# A nanobody against a DUF3263 protein

The target is a DUF3263 domain-containing protein from Actinomycetes; the sequence used may be a single domain of it. The site is mostly helical and mixes aromatic side chains and leucines with polar and charged residues.

Target sequence: MPCQDELSAEERAILEVETSWWTIAATKERAIEQRLGISTTRYYLLLSQLLDDERAWHYDPPLIGRLRDLRDQRLAERGSTVFPENSHIR

Starting nanobody (VHH): QVQLVESGGGLVQAGGSLRLSCAASGRTFRILPMGWFRQAPGKEREFVAAIYWSDGDTYYADSVKGRFTISRDNAKNTVYLQMNSLKPEDTAVYYCAAAVPDEDSDDPFAETMYWGQGTQVTVSS

Co-folded model of the target and the binder:
């Protein structure tokens, strides 16, 4: 039985998909469906929650660090290289 | 608007070597995860190798480990597949693929795939 402090099998599968989904299927959407059986909308919600979860960080710090950096870069690129009216000032 | 152009396929004898190239062109914001798939006649397209970031992560199908090497030239945005010790079962059309951000999605991790048109590799016995 998994330890209660550890990621669930579903949570680990999400991280596996982020690491190497091309080994599962030819598109990310198919890999998500085949490995997890959930919608892409739910997948990305769960992934977003995992990126801010201390359990995920302790499970694989290099992966979580890379994914957080990628999130920040893509949000910055959308704000800096596309029409600014899609960004909201805080 | 990424276009992928493969080259380097051809006919080679078993035990020989080939090097495939895939050049990505068009607008890119960063180095893309890129890789290779292959499809033999009558079979499904299968994963061969991928390189996710230029400095780190490569992945190989079990059937090619130790024989194939994926590498990247970041200045040219080009990926190479060095294929050594080729076997007749390696005969297939080899497709280059790239994962790019899905700019139509609000999710920063959403990706879409661009595919090349493929290059034939034939390994004779």
């Amino acid at each position: 039985m998994p330890c209660q402090d550890e990621l669930s099998a579903e949570e680990r599968a999400i991280l596996e998909v982020e690491t190497s989904w091309w080994t599962i299927a030819a598109t990310k959407e198919r890999a998500i469906e085949q490995r997890l059986g959930i919608s892409t909308t739910r997948y990305y919600l769960l992934l977003s929650q995992l990126l801010d979860d201390e359990r995920a960080w302790h499970y694989d710090p290099p992966l979580i660090g890379r994914l957080r950096d990628l999130r920040d870069q893509r949000l910055a690129e959308r704000g800096s290289t596309v029409f600014p009216e899609n960004s909201h000032i805080r | 608007q990424v276009q992928l152009v493969e080259s380097g396929g051809g006919l080679v004898q078993a035990g020989g070597s080939l090097r495939l190239s895939c050049a990505a062109s068009g607008r890119t914001f960063r180095i893309l995860p890129m890789g290779w798939f292959r499809q033999a006649p009558g079979k499904e397209r299968e994963f061969v190798a991928a390189i996710y970031w230029s400095d780190g992560d490569t992945y190989y199908a079990d059937s090619v480990k130790g024989r194939f090497t994926i590498s990247r030239d970041n200045a040219k945005n080009t990926v190479y597949l060095q294929m050594n010790s080729l076997k007749p079962e390696d005969t297939a059309v080899y497709y280059c693929a790239a994962a790019v951000p899905d700019e139509d999605s609000d999710d920063p991790f959403a990706e879409t795939m661009y595919w090349g048109q493929g290059t034939q590799v034939t390994v004779s016995s």

All structures and outcomes here are computed, and only experiments could confirm them. Numbering is sequential along each chain and follows no antibody scheme. Mutations fall in the binder's three variable loops, CDR1 to CDR3, and each design is made from, and compared with, the running best.

## CDR3 and its polar contacts

Q: What do S105P and D106E do together in CDR3?

A: They are predicted to impair binding and are dropped. Both original residues make backbone hydrogen bonds with target R78. The variant cannot be placed reliably, so its contacts are unknown. Proline may distort the loop, but the two effects cannot be separated.

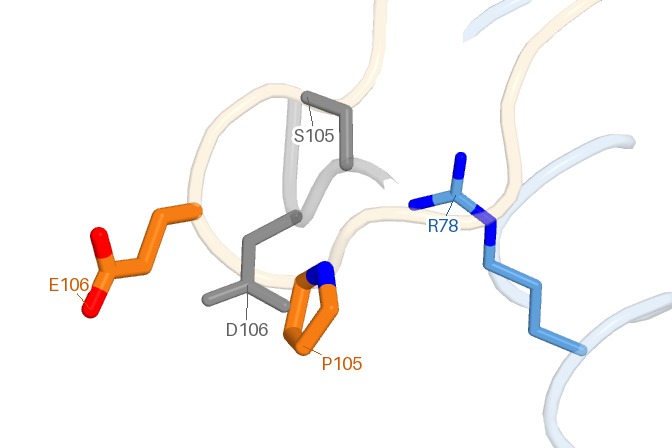
S105P and D106E, laid onto the earlier pose near target R78, with old side chains gray, new ones orange and target residues blue. The close-ups each come from a single predicted structure, whose polar contacts are dashed; a bond that most other predictions lack is treated as absent in the text.

Q: How does E111Q in CDR3 fare?

A: It ranks higher and becomes the running best. Glutamate forms a salt bridge with target K28, whereas glutamine hydrogen-bonds to target W21. Binder P33 also meets target W22, while binder W53 and D57 lose target R66. A neutral amide may suit this spot because it costs less than a charge to draw out of water.

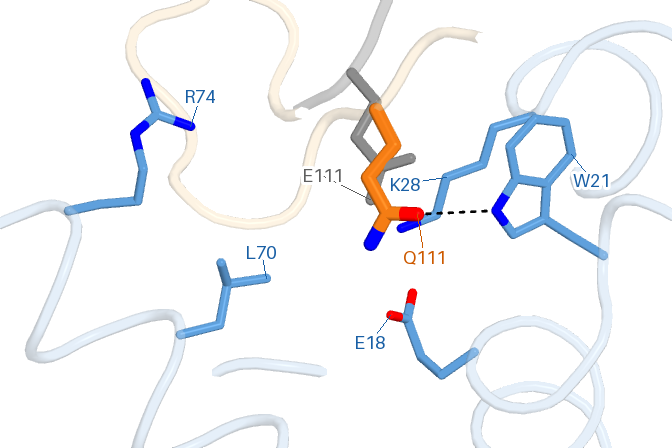
E111Q with target E18, W21, K28, L70 and R74.

## CDR1 and CDR2 side chains

Q: Does F29N in CDR1 change the ranking?

A: It leaves the ranking about level and is not kept. Although binder F29 lies against target E77 in the starting model, it has no lasting contact in the running best. Neither does asparagine, which probably explains the tie.

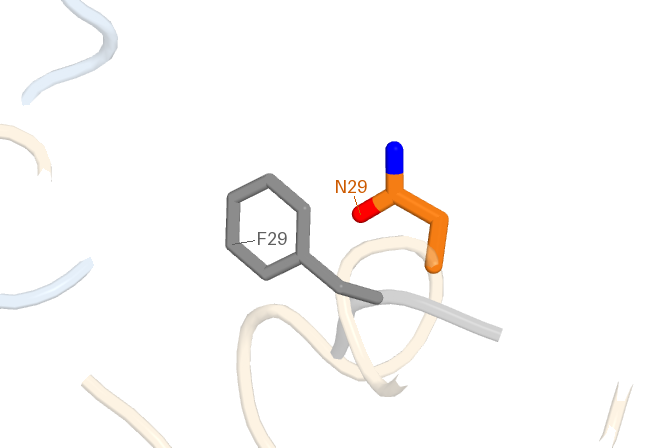
F29N, with the old binder laid onto the new pose and no target residue near enough to draw.

Q: What follows from Y52D in CDR2?

A: The design ranks lower, so tyrosine stays. Its ring rests against target W22 and R66, and it hydrogen-bonds to the backbone of target T19. Aspartate, presumably too short, holds none of these. Binder Q111 gains a hydrogen bond to target K28, but binder D55 and S105 lose their links to target R66 and R78, respectively.

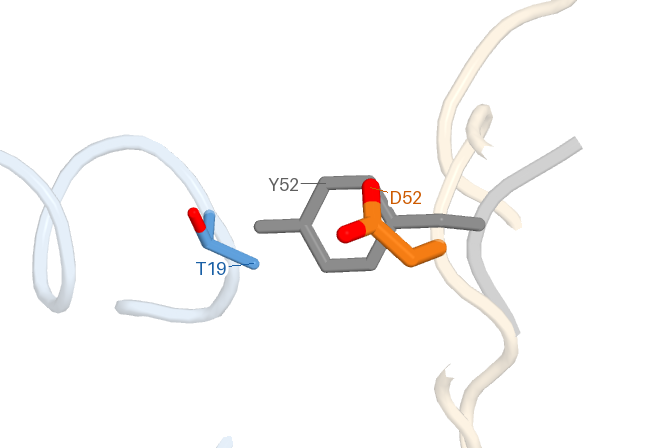
Y52D near target T19, with the old binder laid onto the new pose.

Q: What about Y52E, paired with E103D in CDR3?

A: The pair is predicted to impair binding and is set aside. Binder E52 reaches target W22 but loses target T19 and R66. Binder E103 only grazes target R74, while D103 sits near the similarly charged target E77. Either change could outweigh a new hydrogen bond from binder Q111 to target K28.

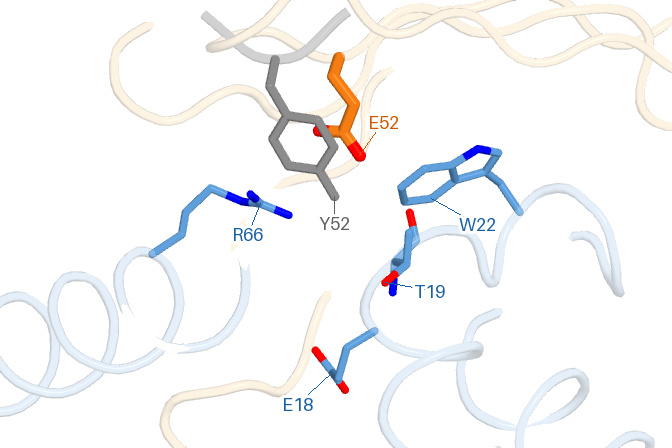
Y52E with target E18, T19, W22 and R66.

Q: Where does I31R in CDR1 rank?

A: Far lower, and it is discarded. Isoleucine lies against target L70, and the variant has no dependable pose. A long, charged side chain plausibly fits this hydrophobic contact poorly.

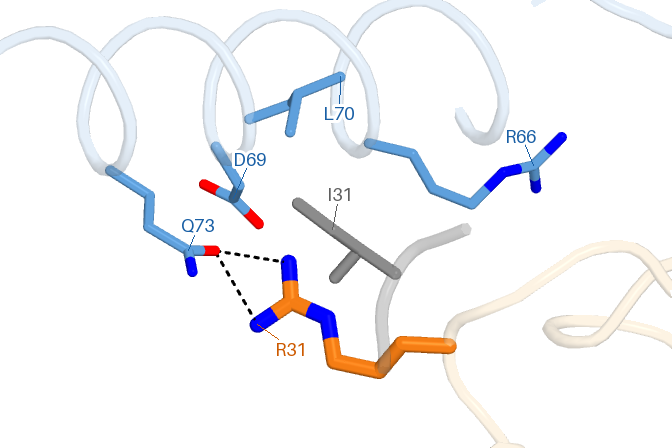
I31R with target R66, D69, L70 and Q73.

## CDR3 and CDR2 across the site

Q: What is the effect of A110L in CDR3?

A: It is predicted to impair binding, so alanine remains. Alanine brushes target Y44 and R74, and leucine only skims target E29 and Y44. Binder D55, P101 and D106 lose contacts, binder R30 nears the positive target R74, and binder E103 gains a backbone hydrogen bond with target R78. The extra bulk seems to shift the interface without adding useful packing.

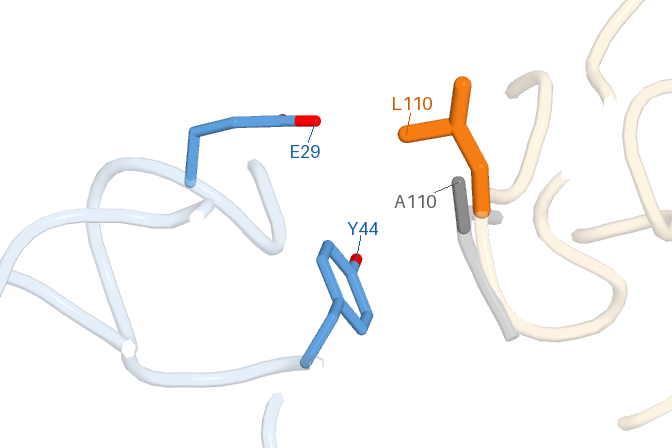
A110L with target E29 and Y44.

Q: How do Y59M in CDR2 and A110G in CDR3 fare together?

A: They rank lower and are not kept. Binder Y59 covers target T19 and S20, while methionine retains only S20. Glycine keeps alanine's faint contacts. Loss of the ring or a looser CDR3 could be responsible.

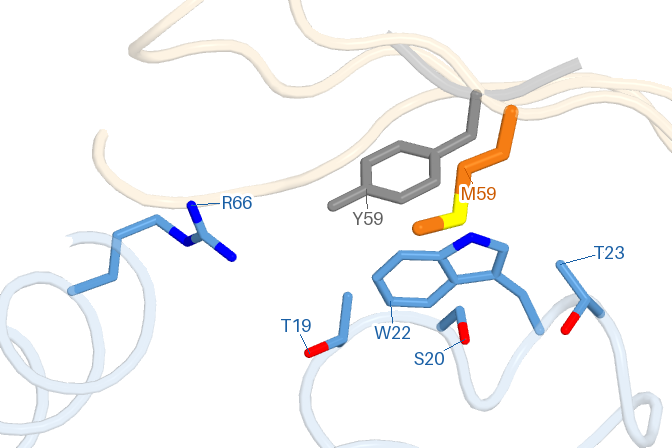
Y59M with target T19, S20, W22, T23 and R66.

Q: What does P101R do in CDR3?

A: Predicted binding is essentially unchanged, and proline stays. Arginine trades proline's packing on target R74 for contact with target L70, a hydrogen bond to target Q73 and a salt bridge with target E77. Binder D106 loses its backbone bond with target R78. Gains and losses appear to cancel.

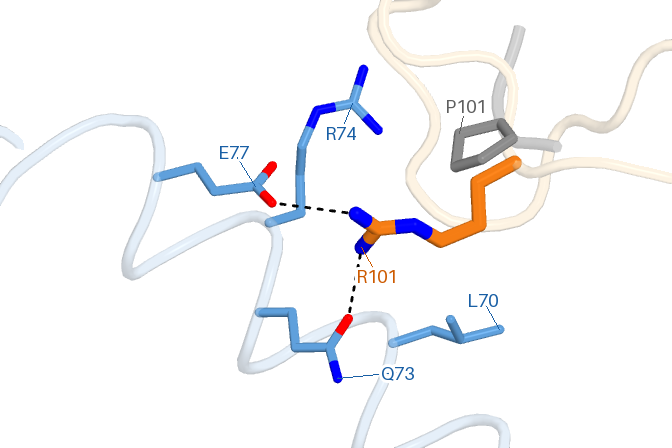
P101R with target L70, Q73, R74 and E77.

Q: How does S105A in CDR3 compare?

A: It ranks about the same and is not adopted. The backbone hydrogen bond moves from target R78 to target R74, while binder Y52 and D55 lose target R66 and binder P101 loses target R74. The serine hydroxyl seems dispensable.

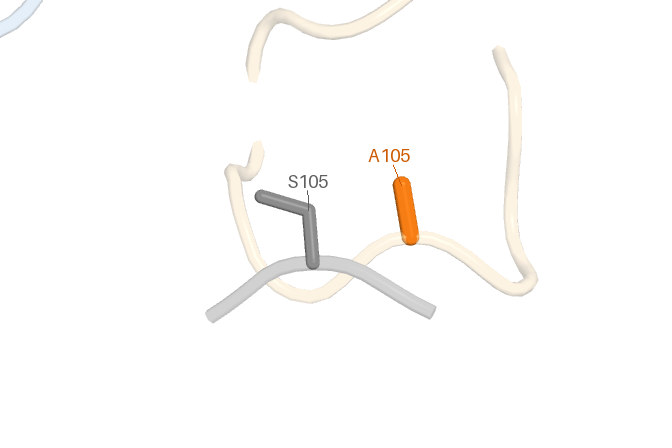
S105A, with no target residue close enough to show.

Q: What happens with Y59E in CDR2?

A: It is predicted to impair binding severely and is dropped. Tyrosine rests on target T19 and S20, whereas the variant yields no trustworthy pose. A charged carboxylate is probably a poor substitute for the ring's flat surface.

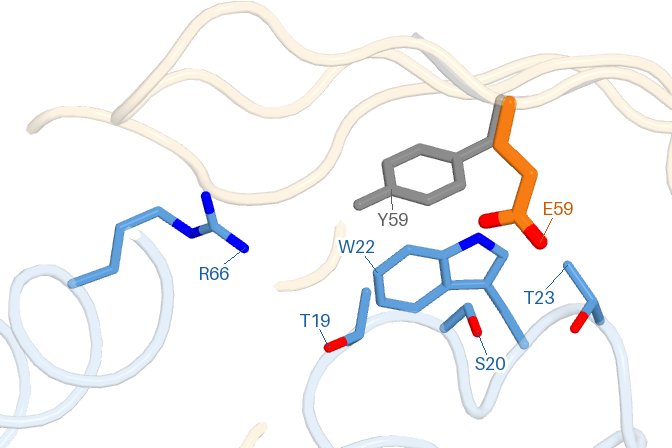
Y59E, laid onto the earlier pose, with target T19, S20, W22, T23 and R66.

## Around the target's aromatic residues and arginines

Q: Where do P33V in CDR1 and D107Y in CDR3 leave the design?

A: It ranks higher, and both mutations enter the running best. Valine packs against target W22, as proline does. Tyrosine keeps aspartate's contact with target Y44 and adds a hydrogen bond to target T41, although binder R30 moves near the positive target R74. The new bond is a plausible contributor, but neither mutation is tested alone.

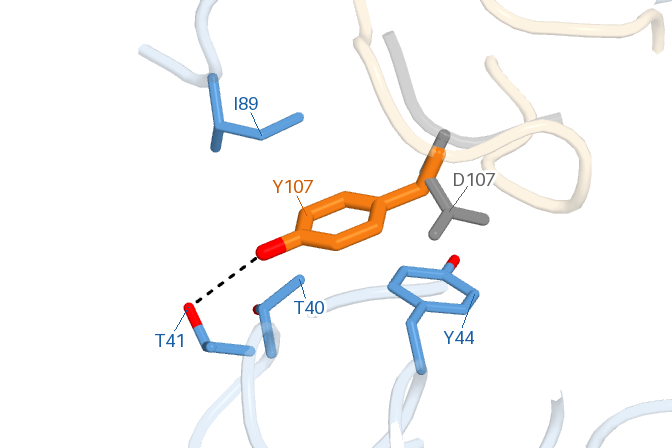
D107Y with target T40, T41, Y44 and I89.

Q: What does P101R do in this running best?

A: Here it is predicted to impair binding and is rejected. Proline lightly touches target L70 and R74. Arginine bridges to target E77 but sits near the like charge of target R74, and binder R30 loses those same two interactions. The binder's two arginines may compete for one spot, and the earlier tie suggests that the cost depends on the surrounding sequence.

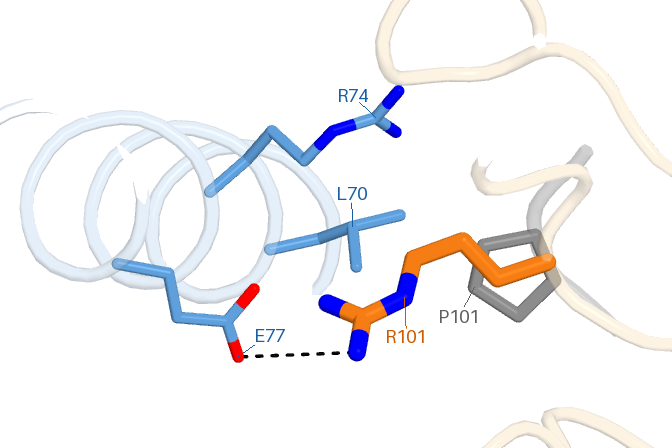
P101R with target L70, R74 and E77.

Q: How do A50I and S54R in CDR2 fare?

A: The design ranks far lower, and neither is kept. Isoleucine, like alanine, contacts target W22. Binder S54 grazes target R66, while R54 forms a salt bridge with target D69. However, binder R30 loses its bridge to target E77, and binder Q111 its hydrogen bond to target W21. Crowding at the tryptophan or the pull of the new bridge might displace the binder.

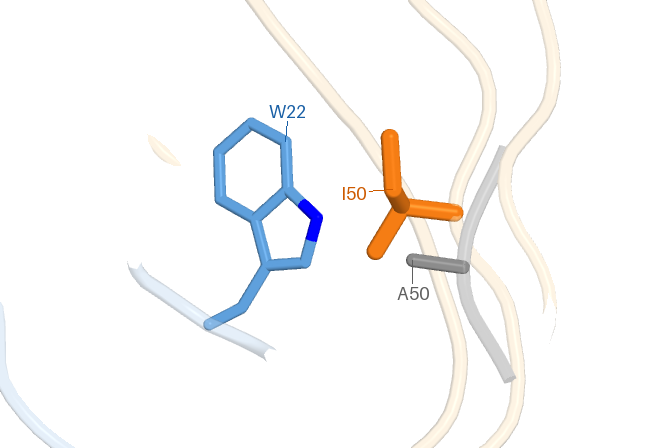
A50I with target W22.

## CDR3 at the target's leucines

Q: What is the effect of F109L?

A: It is predicted to improve binding greatly and joins the running best. Leucine keeps the backbone hydrogen bond with target K28 and the packing on target L47, L67, L70 and R71, giving up target Y44 and L51. Binder Y52 gains a hydrogen bond to target R66, and binder P108 shifts from target R74 to L75. The smaller side chain may settle more comfortably into this hydrophobic patch, despite touching less of it.

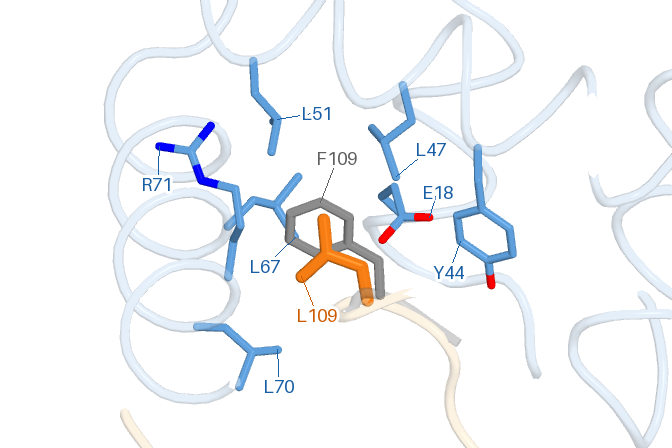
F109L with target E18, Y44, L47, L51, L67, L70 and R71.

## Hydroxyl groups in the loops

Q: What follows from R30V in CDR1 with Y52F in CDR2?

A: The pair ranks far lower and is dropped. Valine makes no lasting contact, removing both the salt bridge to target E77 and the repulsion near target R74. Phenylalanine keeps target W22 but loses the hydrogen bonds to target T19 and R66, along with packing on the latter. Either mutation could account for the fall.

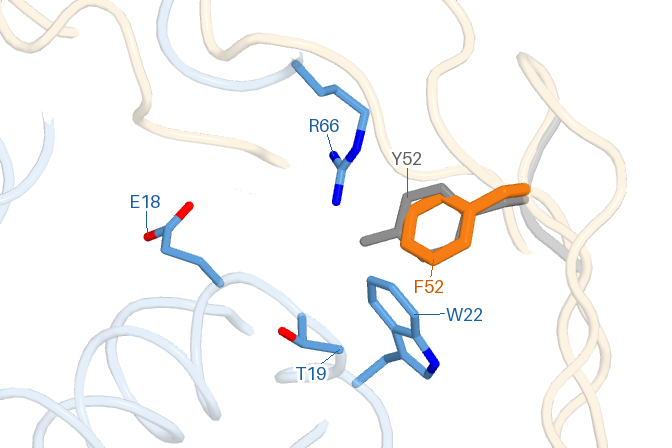
Y52F with target E18, T19, W22 and R66.

Q: How does Y59F in CDR2 compare?

A: Predicted binding holds steady, and tyrosine stays. Both rings lie against target S20 and W22, suggesting that the ring matters here more than its hydroxyl.

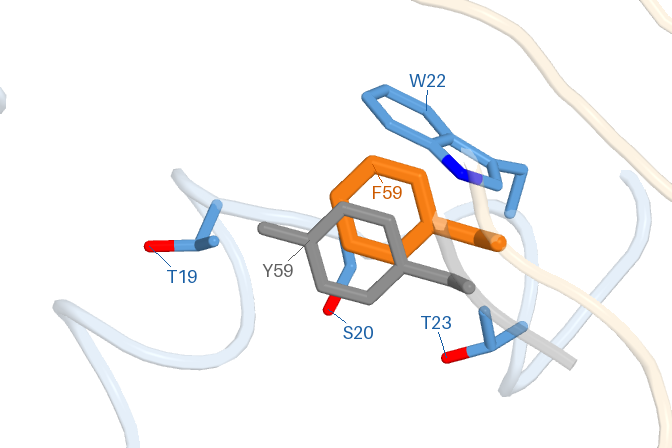
Y59F with target T19, S20, W22 and T23.

Q: What does S105G do in CDR3?

A: It is predicted to impair binding sharply and is not kept. The backbone hydrogen bond with target R78 fades to a glancing touch. Since alanine is tolerated, glycine's flexibility is a likelier cause than the missing hydroxyl.

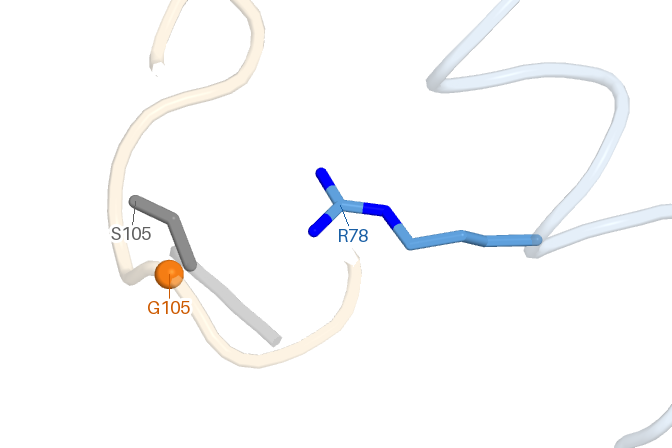
S105G with target R78.

## The whole interface

The best design overall carries E111Q, P33V, D107Y and F109L. It ranks far higher than the start, and its interface is modelled with confidence.

Final sequence: QVQLVESGGGLVQAGGSLRLSCAASGRTFRILVMGWFRQAPGKEREFVAAIYWSDGDTYYADSVKGRFTISRDNAKNTVYLQMNSLKPEDTAVYYCAAAVPDEDSDYPLAQTMYWGQGTQVTVSS

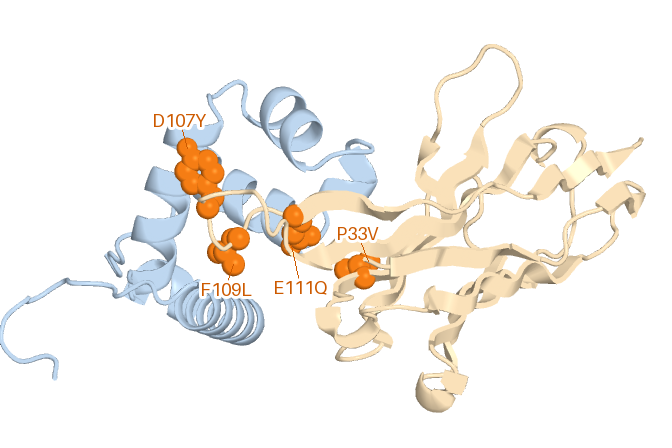
The final complex, with the target pale blue, the binder pale orange and side chains that differ from the start as orange spheres.

In the binder's CDR3, the predictions favor leucine over phenylalanine at 109, against the target's leucines, and neutral glutamine at 111, beside target W21. They also favor tyrosine at 107, near target T41 and Y44, at least when paired with valine at 33.

Target W22 is surrounded by binder V33, A50, Y52 and Y59 and the unvaried framework residues F37 and F47. Here the predictions favor tyrosine at binder 52 and an aromatic ring at 59. Elsewhere in the binder they favor isoleucine at 31, serine or alanine at 105, and alanine at 110.

They argue against acidic side chains at binder 52 or 59, arginine at 31, leucine at 110 and glycine at 105. Neither arginine at 101 nor arginine at 54 with isoleucine at 50 improves predicted binding, so a new salt bridge is a poor reason to disturb existing packing and hydrogen bonds.